Editing a minibinder against a bacterial DUF2268 protein

The target was a bacterial DUF2268 domain-containing protein.

Target sequence: MYKINIIRSDSVYNNILKAPINDRDSIFTKEILVPFKKKFEVQHMPIYNDDKQTMSAIQFLDAFQISPKDLRMSDQMSIQYLNNDFWSNCEKYLKVAIDQFSNYSISSQVSNYHFTVLLGDRQKPLMYLNKNRGGDGGIPGYIMIYLVPSTSTINSMKSLIAHEVNHNMRYQYIDWDGGSLIELIIAEGLAENYVESLYGKAHIGPWVTNTN

Starting binder sequence: SRRFRLFPVLLKLAELIARAEERSDDPDDPDPDEDEIERILAEAARLFEAGDPEGMEKHVEENKDELISVNDPETIELMIFVLLYMLMLFLFRR

All structures and binding effects described here were predicted from computer models of the complex, and none was measured.

The first candidate was Phe4→Trp + Ala14→Leu, in the binder's first helix, where Phe4 lay against target Met55 and Ala14 against target Leu126. It underperformed the starting sequence badly in silico and could not be placed on the target with confidence. Both edits added bulk at existing contacts, so crowding was plausible, though either could have been responsible.

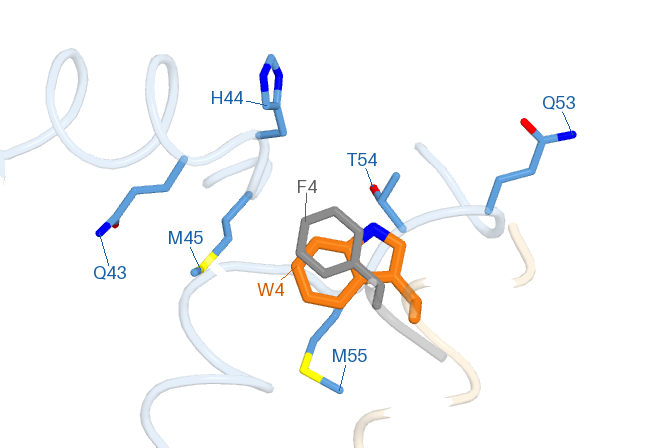
Phe4→Trp near target Gln53, Thr54 and Met55, with the old side chain in gray, the new one in orange and target residues in blue. Only one of the repeated predictions is pictured each time, with dashes for its possible hydrogen bonds; some don't hold up in repeat predictions, and the text doesn't count them.

Leu83→Phe + Phe92→Gln changed the fourth helix, where Leu83 touched target Leu126 and Phe92 rested on target Gly138 and Trp176. Predicted binding was greatly reduced. Phe83 reached target Leu129 as well, but Gln92 kept only Trp176, and binder Ala14 lost its contact with Leu126. The smaller glutamine may have left its site underfilled, or the new ring at 83 may have displaced its neighbours.

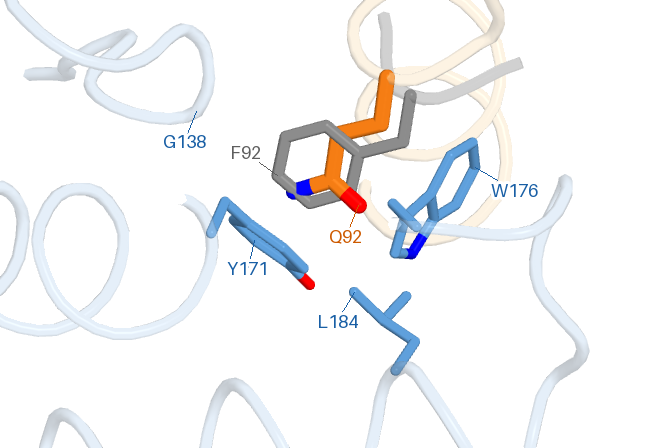
Phe92→Gln with target Gly138, Tyr171, Trp176 and Leu184.

In Ser1→Arg + Phe90→Val, the terminal serine had only grazed target Gln53, whereas Phe90, in the fourth helix, packed against target Met55 and Phe60. The modelled interface deteriorated sharply. Arg1 found no stable partner, Val90 retained only Phe60, and binder Arg3 lost its hydrogen bond to the backbone of target Gln43. Valine was probably too short to span this hydrophobic patch, although it was not tried alone.

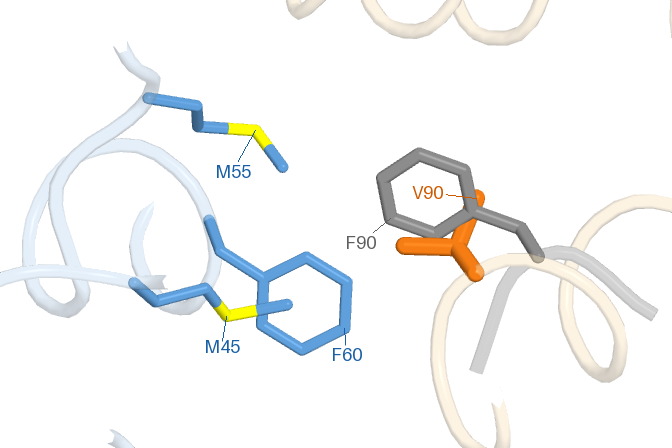
Phe90→Val beside target Met45, Met55 and Phe60.

Ile80→Leu + Phe81→Leu altered adjacent fourth-helix residues, the first lying on target Leu129 and the second just brushing target Thr211. This candidate ranked about level with the parent sequence, which was retained. Leu80 preserved its contact and Leu81 met target Leu181, Leu184 and Ile185, but binder Leu83 came away from target Leu126. Gains and losses may have cancelled.

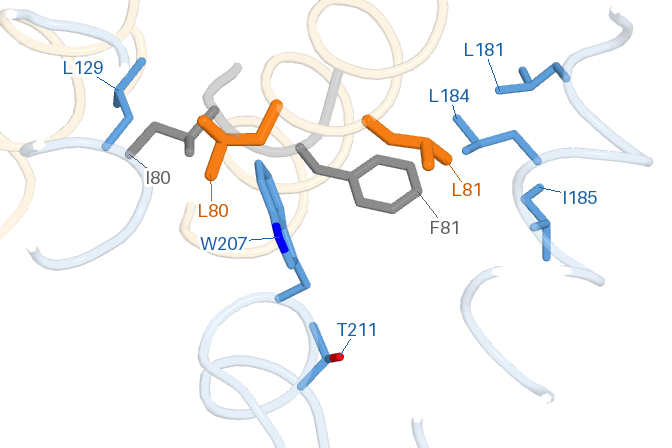
Phe81→Leu + Ile80→Leu with target Leu129, Leu181, Leu184 and Ile185.

Next came Leu84→Phe, at a fourth-helix position that scarcely reached target Asn130. The edit was predicted to be beneficial, and the candidate became the parent sequence. The ring packed against target Leu126, Leu129 and Asn130. Since nothing else had been edited, the gain belonged to this position, where a longer nonpolar side chain presumably covered surface that leucine had left open.

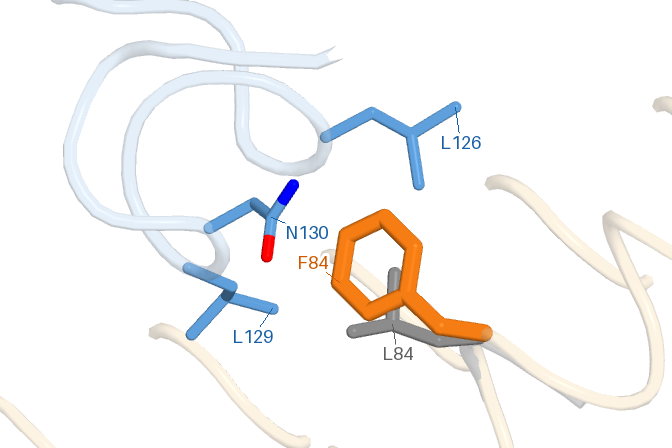
Leu84→Phe next to target Leu126, Leu129 and Asn130.

Ala18→Val + Leu91→Met involved both contacting helices: Ala18 sat on target Pro125 and Tyr128, and Leu91 on target Phe60. The candidate outperformed the parent sequence in silico, and both edits were carried forward. Val18 added target Leu129 to its partners, Met91 stayed on Phe60, and binder Phe81 picked up target Leu181. Valine's extra methyl groups may have filled a small hydrophobic gap, but the flexible methionine could equally have contributed.

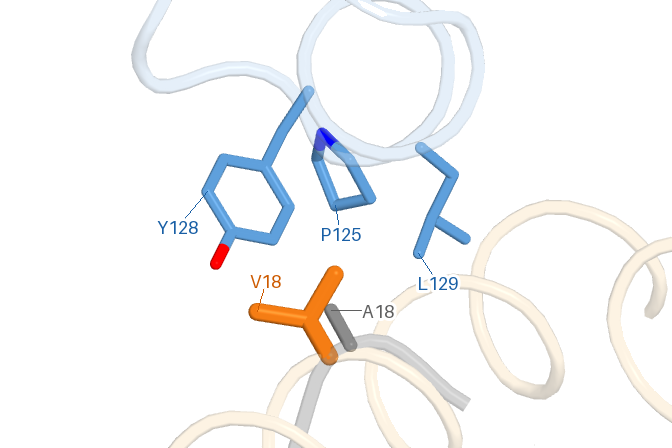
Ala18→Val against target Pro125, Tyr128 and Leu129.

Phe4→Tyr + Phe84→Met replaced the ring on target Met55 and the ring on target Leu126, Leu129 and Asn130. Predicted binding was essentially unchanged, so neither edit was kept. Tyr4 extended to target Gln53 and Thr54, while Met84 held only Asn130. Either gains at 4 and elsewhere offset a loss at 84, or another long nonpolar side chain served adequately there.

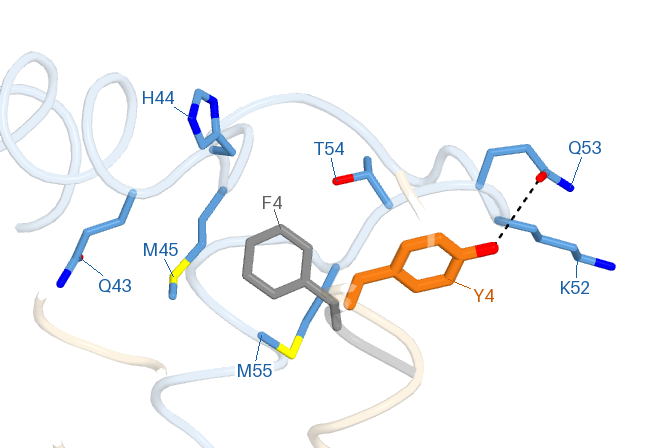
Phe4→Tyr alongside target Gln53, Thr54 and Met55.

The next candidate combined Glu15→Phe + Tyr85→Asp + Phe92→Tyr. Glu15, in the first helix, made only glancing contact with target Pro125; Tyr85 lay on target Ser180, Leu181 and Leu184, and Phe92 on target Gly138 and Trp176. The modelled interface improved, and all three edits entered the parent sequence. Tyr92 hydrogen-bonded to target Asp136 and the backbone of Gly137 and Gly138, and its packing now took in Asp136 and Ile139 too. Phe15 remained peripheral. Asp85 touched target Leu181 and Ile185, while binder Met86 and Glu49 also met Leu181, the glutamate bonding to its backbone. A hydroxyl suited to the exposed backbone of a glycine-rich loop was an attractive explanation, but removing the bulky Tyr85 may also have let the binder settle closer.

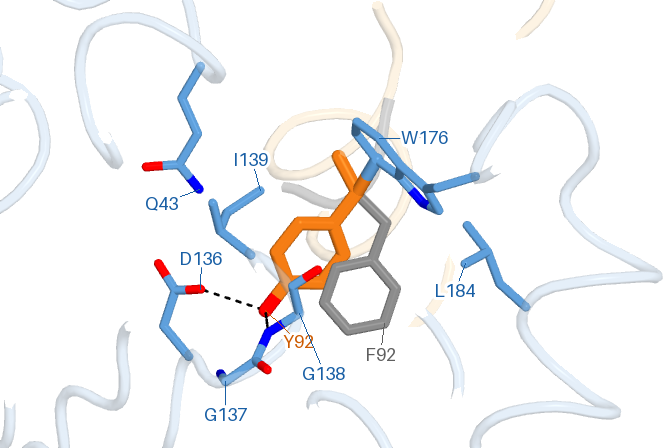
Phe92→Tyr with target Asp136, Gly137, Gly138, Ile139 and Trp176.

Arg3→Lys + Glu21→Asp preserved both charges in the first helix. Arg3 had hydrogen-bonded to the backbone of target Gln43, and Glu21 had lightly touched target Tyr128 and Leu129. The pair was predicted to be neutral and was set aside. Lys3 made no lasting contact and binder Ser1 lost a backbone hydrogen bond with target Gln53, while Asp21 packed against and hydrogen-bonded to Tyr128. These outlying polar bonds appeared to count for little.

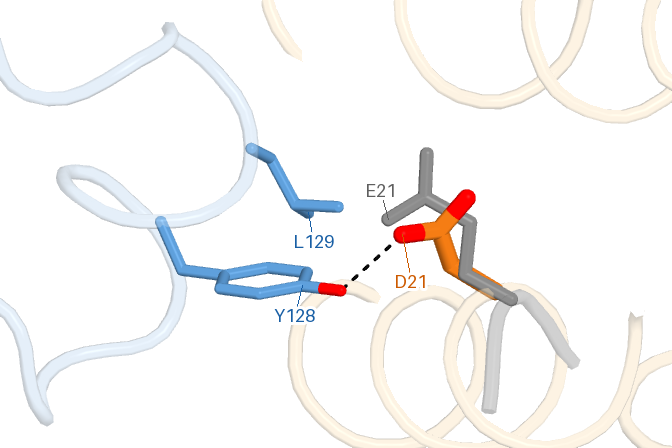
Glu21→Asp near target Tyr128 and Leu129.

Phe15→Glu + Glu21→Asp + Tyr92→Arg changed two residues at the margin, near target Pro125 and Tyr128 respectively, along with the tyrosine bonded to the target's Asp136 loop. It ranked neither better nor worse, leaving the parent sequence in place. Glu15 still hardly met Pro125, and Asp21 again bonded to Tyr128. Arg92 gave up the loop for target His167, Tyr171, Trp176 and Leu184, with a hydrogen bond to Tyr171. This suggested that a ring at 15 was dispensable and that a long side chain with a flat, polar end could find another fit at 92.

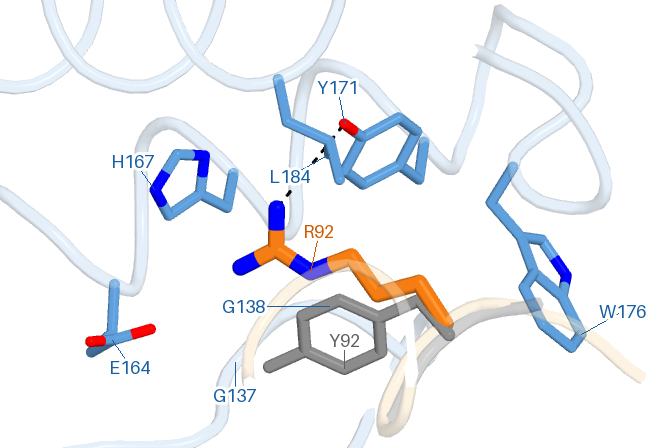
Tyr92→Arg among target His167, Tyr171, Trp176 and Leu184.

Glu21→Asp was then made alone, shortening the side chain that skimmed target Tyr128 and Leu129. It performed much like the parent sequence in silico and was not adopted. The hydrogen bond and packing with Tyr128 appeared once more, so a reproducible contact had brought no evident gain. An exposed hydrogen bond often does little more than replace one with water, which may have applied here.

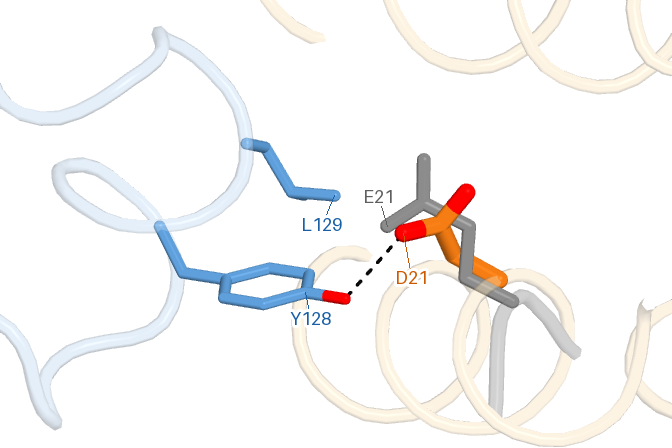
Glu21→Asp with target Tyr128 and Leu129.

Phe7→Asn + Ile80→Leu + Phe84→Trp touched two hydrophobic patches. Phe7, in the first helix, packed on target Met55, Phe60 and Ala63; Ile80 lay on target Leu129, and Phe84 on Leu126, Leu129 and Asn130. The combination was predicted to be strongly deleterious, and no reliable binding arrangement emerged. Leu80 had been tolerated earlier, so suspicion fell on a small polar asparagine facing nonpolar surface, or on an oversized tryptophan.

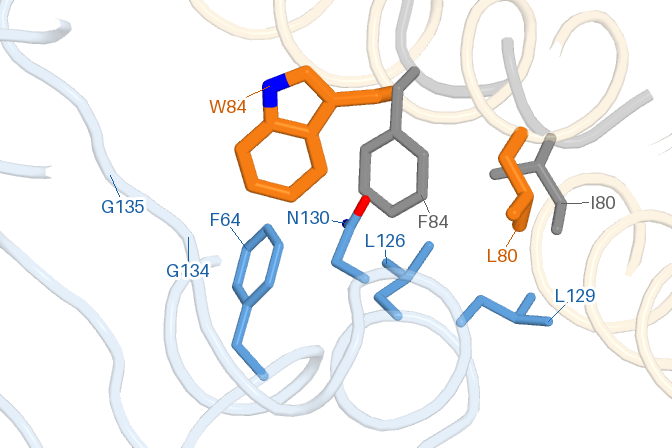
Phe84→Trp + Ile80→Leu near target Phe64, Leu126, Leu129 and Asn130.

In Phe4→Arg + Phe81→Tyr + Met91→Glu, the outgoing phenylalanines touched target Met55 and Ile185, respectively. Met91 packed on target Phe60 and Asp136, with its backbone hydrogen-bonded to target Gln43. This candidate ranked far worse, and its position on the target was uncertain. Two charges had been placed at largely nonpolar contacts, and Glu91 might also have repelled Asp136, but the individual effects could not be separated.

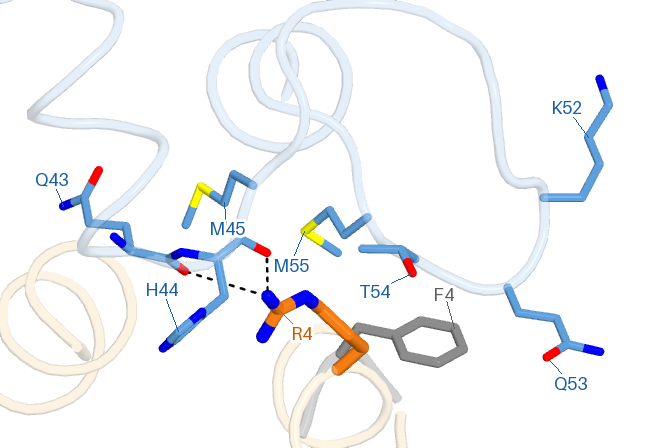
Phe4→Arg near target Gln43, Gln53, Thr54 and Met55.

Arg93→Leu + Arg94→Pro changed the binder's tail. Arg93 had only skirted target Trp176, Gly178 and Gly179, while Arg94 packed on target Trp176 and Asp177 and hydrogen-bonded to the Trp176 backbone. There was no clear change in predicted binding, and the arginines stayed. Leu93 rested on Gly179, and Pro94 lost the hydrogen bond, making just faint contact with target His44 and Trp176. The tail was probably too mobile to contribute much.

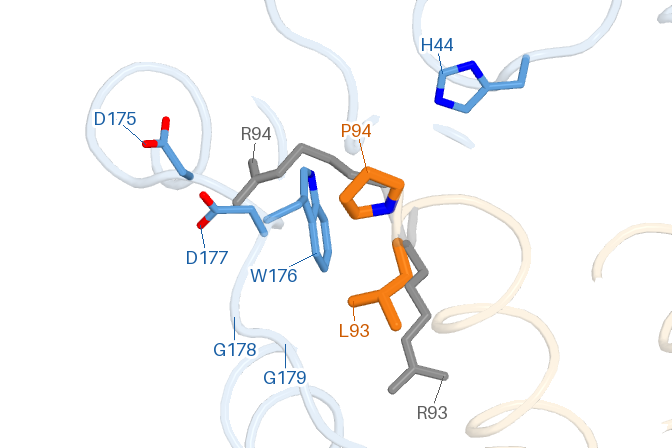
Arg93→Leu + Arg94→Pro with target His44, Trp176, Asp177 and Gly179.

Phe84→Gln + Asp85→Leu + Met91→Phe ran along the fourth helix, replacing residues that touched target Leu126, Leu129 and Asn130, target Leu181 and Ile185, and target Gln43, Phe60 and Asp136, respectively. The modelled interface deteriorated severely. The binder shifted, leaving Gln84 and Phe91 without steady partners and Leu85 only grazing target Leu184; binder Leu11 and Phe81 lost contacts too. A polar group at 84 or a rigid ring at 91 could have unseated the helix.

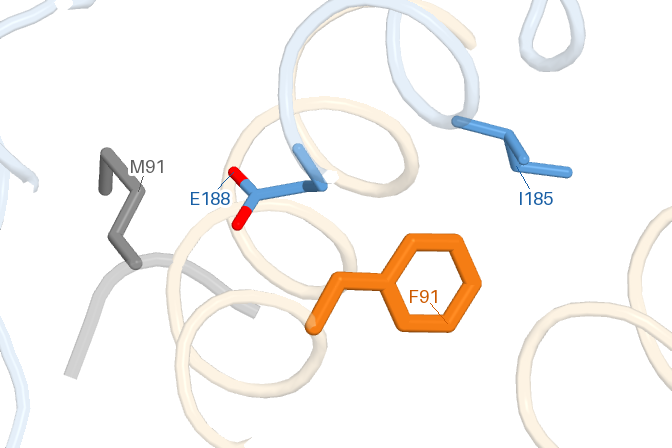
Met91→Phe near target Ile185 and Glu188, with the old binder laid onto the new pose.

Phe4→Ile + Arg94→Pro exchanged the ring on target Met55 and the arginine on target Trp176 and Asp177. The edits were predicted to be neutral together and went no further. Ile4 kept Met55 and added target Thr54, Pro94 moved against target Gln43 and His44, and binder Arg93 took up contact with Trp176. Position 4 apparently needed no aromatic ring, provided it offered a moderately sized nonpolar surface.

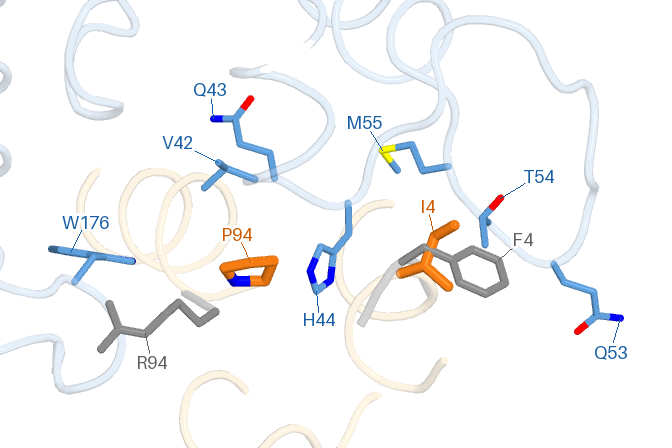
Phe4→Ile + Arg94→Pro with target Gln43, His44, Thr54 and Met55.

Glu74→Ala removed a fourth-helix charge that had no consistent contact with the target. The candidate ranked alongside the parent sequence and did not replace it. Ala74 likewise found no partner, as expected away from the interface. Binder Glu49 lost its hydrogen bond to the backbone of target Leu181, suggesting that this bond was expendable.

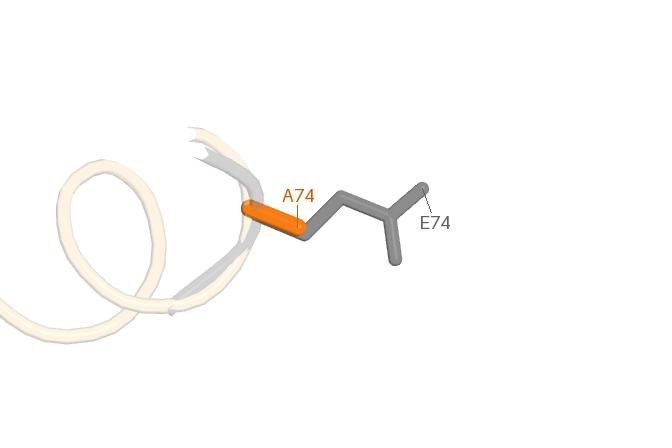
Glu74→Ala, with no target residue close enough to be drawn.

The best design overall carried Glu15→Phe + Ala18→Val + Leu84→Phe + Tyr85→Asp + Leu91→Met + Phe92→Tyr. It ranked far better than the starting sequence, and its interface was predicted with confidence.

Final binder sequence: SRRFRLFPVLLKLAFLIVRAEERSDDPDDPDPDEDEIERILAEAARLFEAGDPEGMEKHVEENKDELISVNDPETIELMIFVLFDMLMLFMYRR

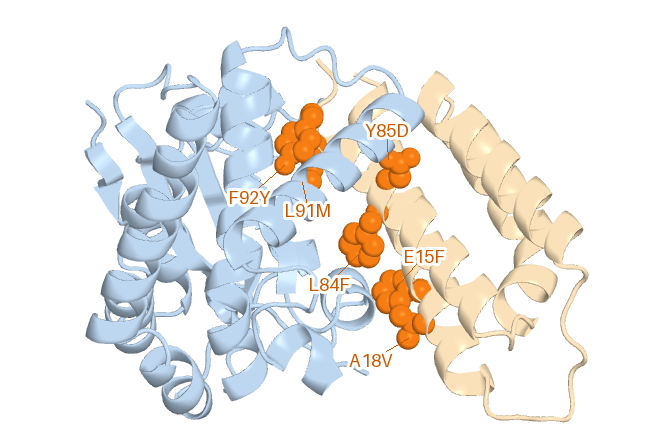
The whole final complex, with the target in pale blue, the binder in pale orange and side chains that differ from the start as orange spheres.

Taken together, the predictions favored a binder whose first and fourth helices presented well-fitted hydrophobic side chains. On the target's Met55, Phe60, Ala63 and Phe64, the preferred design placed Phe7, Leu11, Leu87, Phe90 and a flexible Met91, with phenylalanine, tyrosine or isoleucine acceptable at binder position 4. The target surface from Pro125 to Asn130 took binder Ile17, Val18, Ile80, Leu83 and Phe84, the last being the only improvement traced to a single edit. Binder Phe81, Met86, Met88 and Leu89 covered target Leu181, Leu184 and Ile185, with the short Asp85 beside them. Position 92 suited a large side chain that could both pack near target Trp176 and hydrogen-bond, as tyrosine did with the Asp136 loop and arginine with Tyr171.

The predictions argued against shrinking binder positions 7, 90 or 92, putting polar or charged groups at 4, 7, 84 or 91, and adding bulk at 14 or 83 or beyond phenylalanine at 4 and 84, tyrosine at 4 excepted. A ring at 91 was also suspect. All these warnings came from combined edits, so each remained tentative. The substitutions tried at binder positions 3, 21, 74, 93 and 94 made little predicted difference, even when they made or broke hydrogen bonds.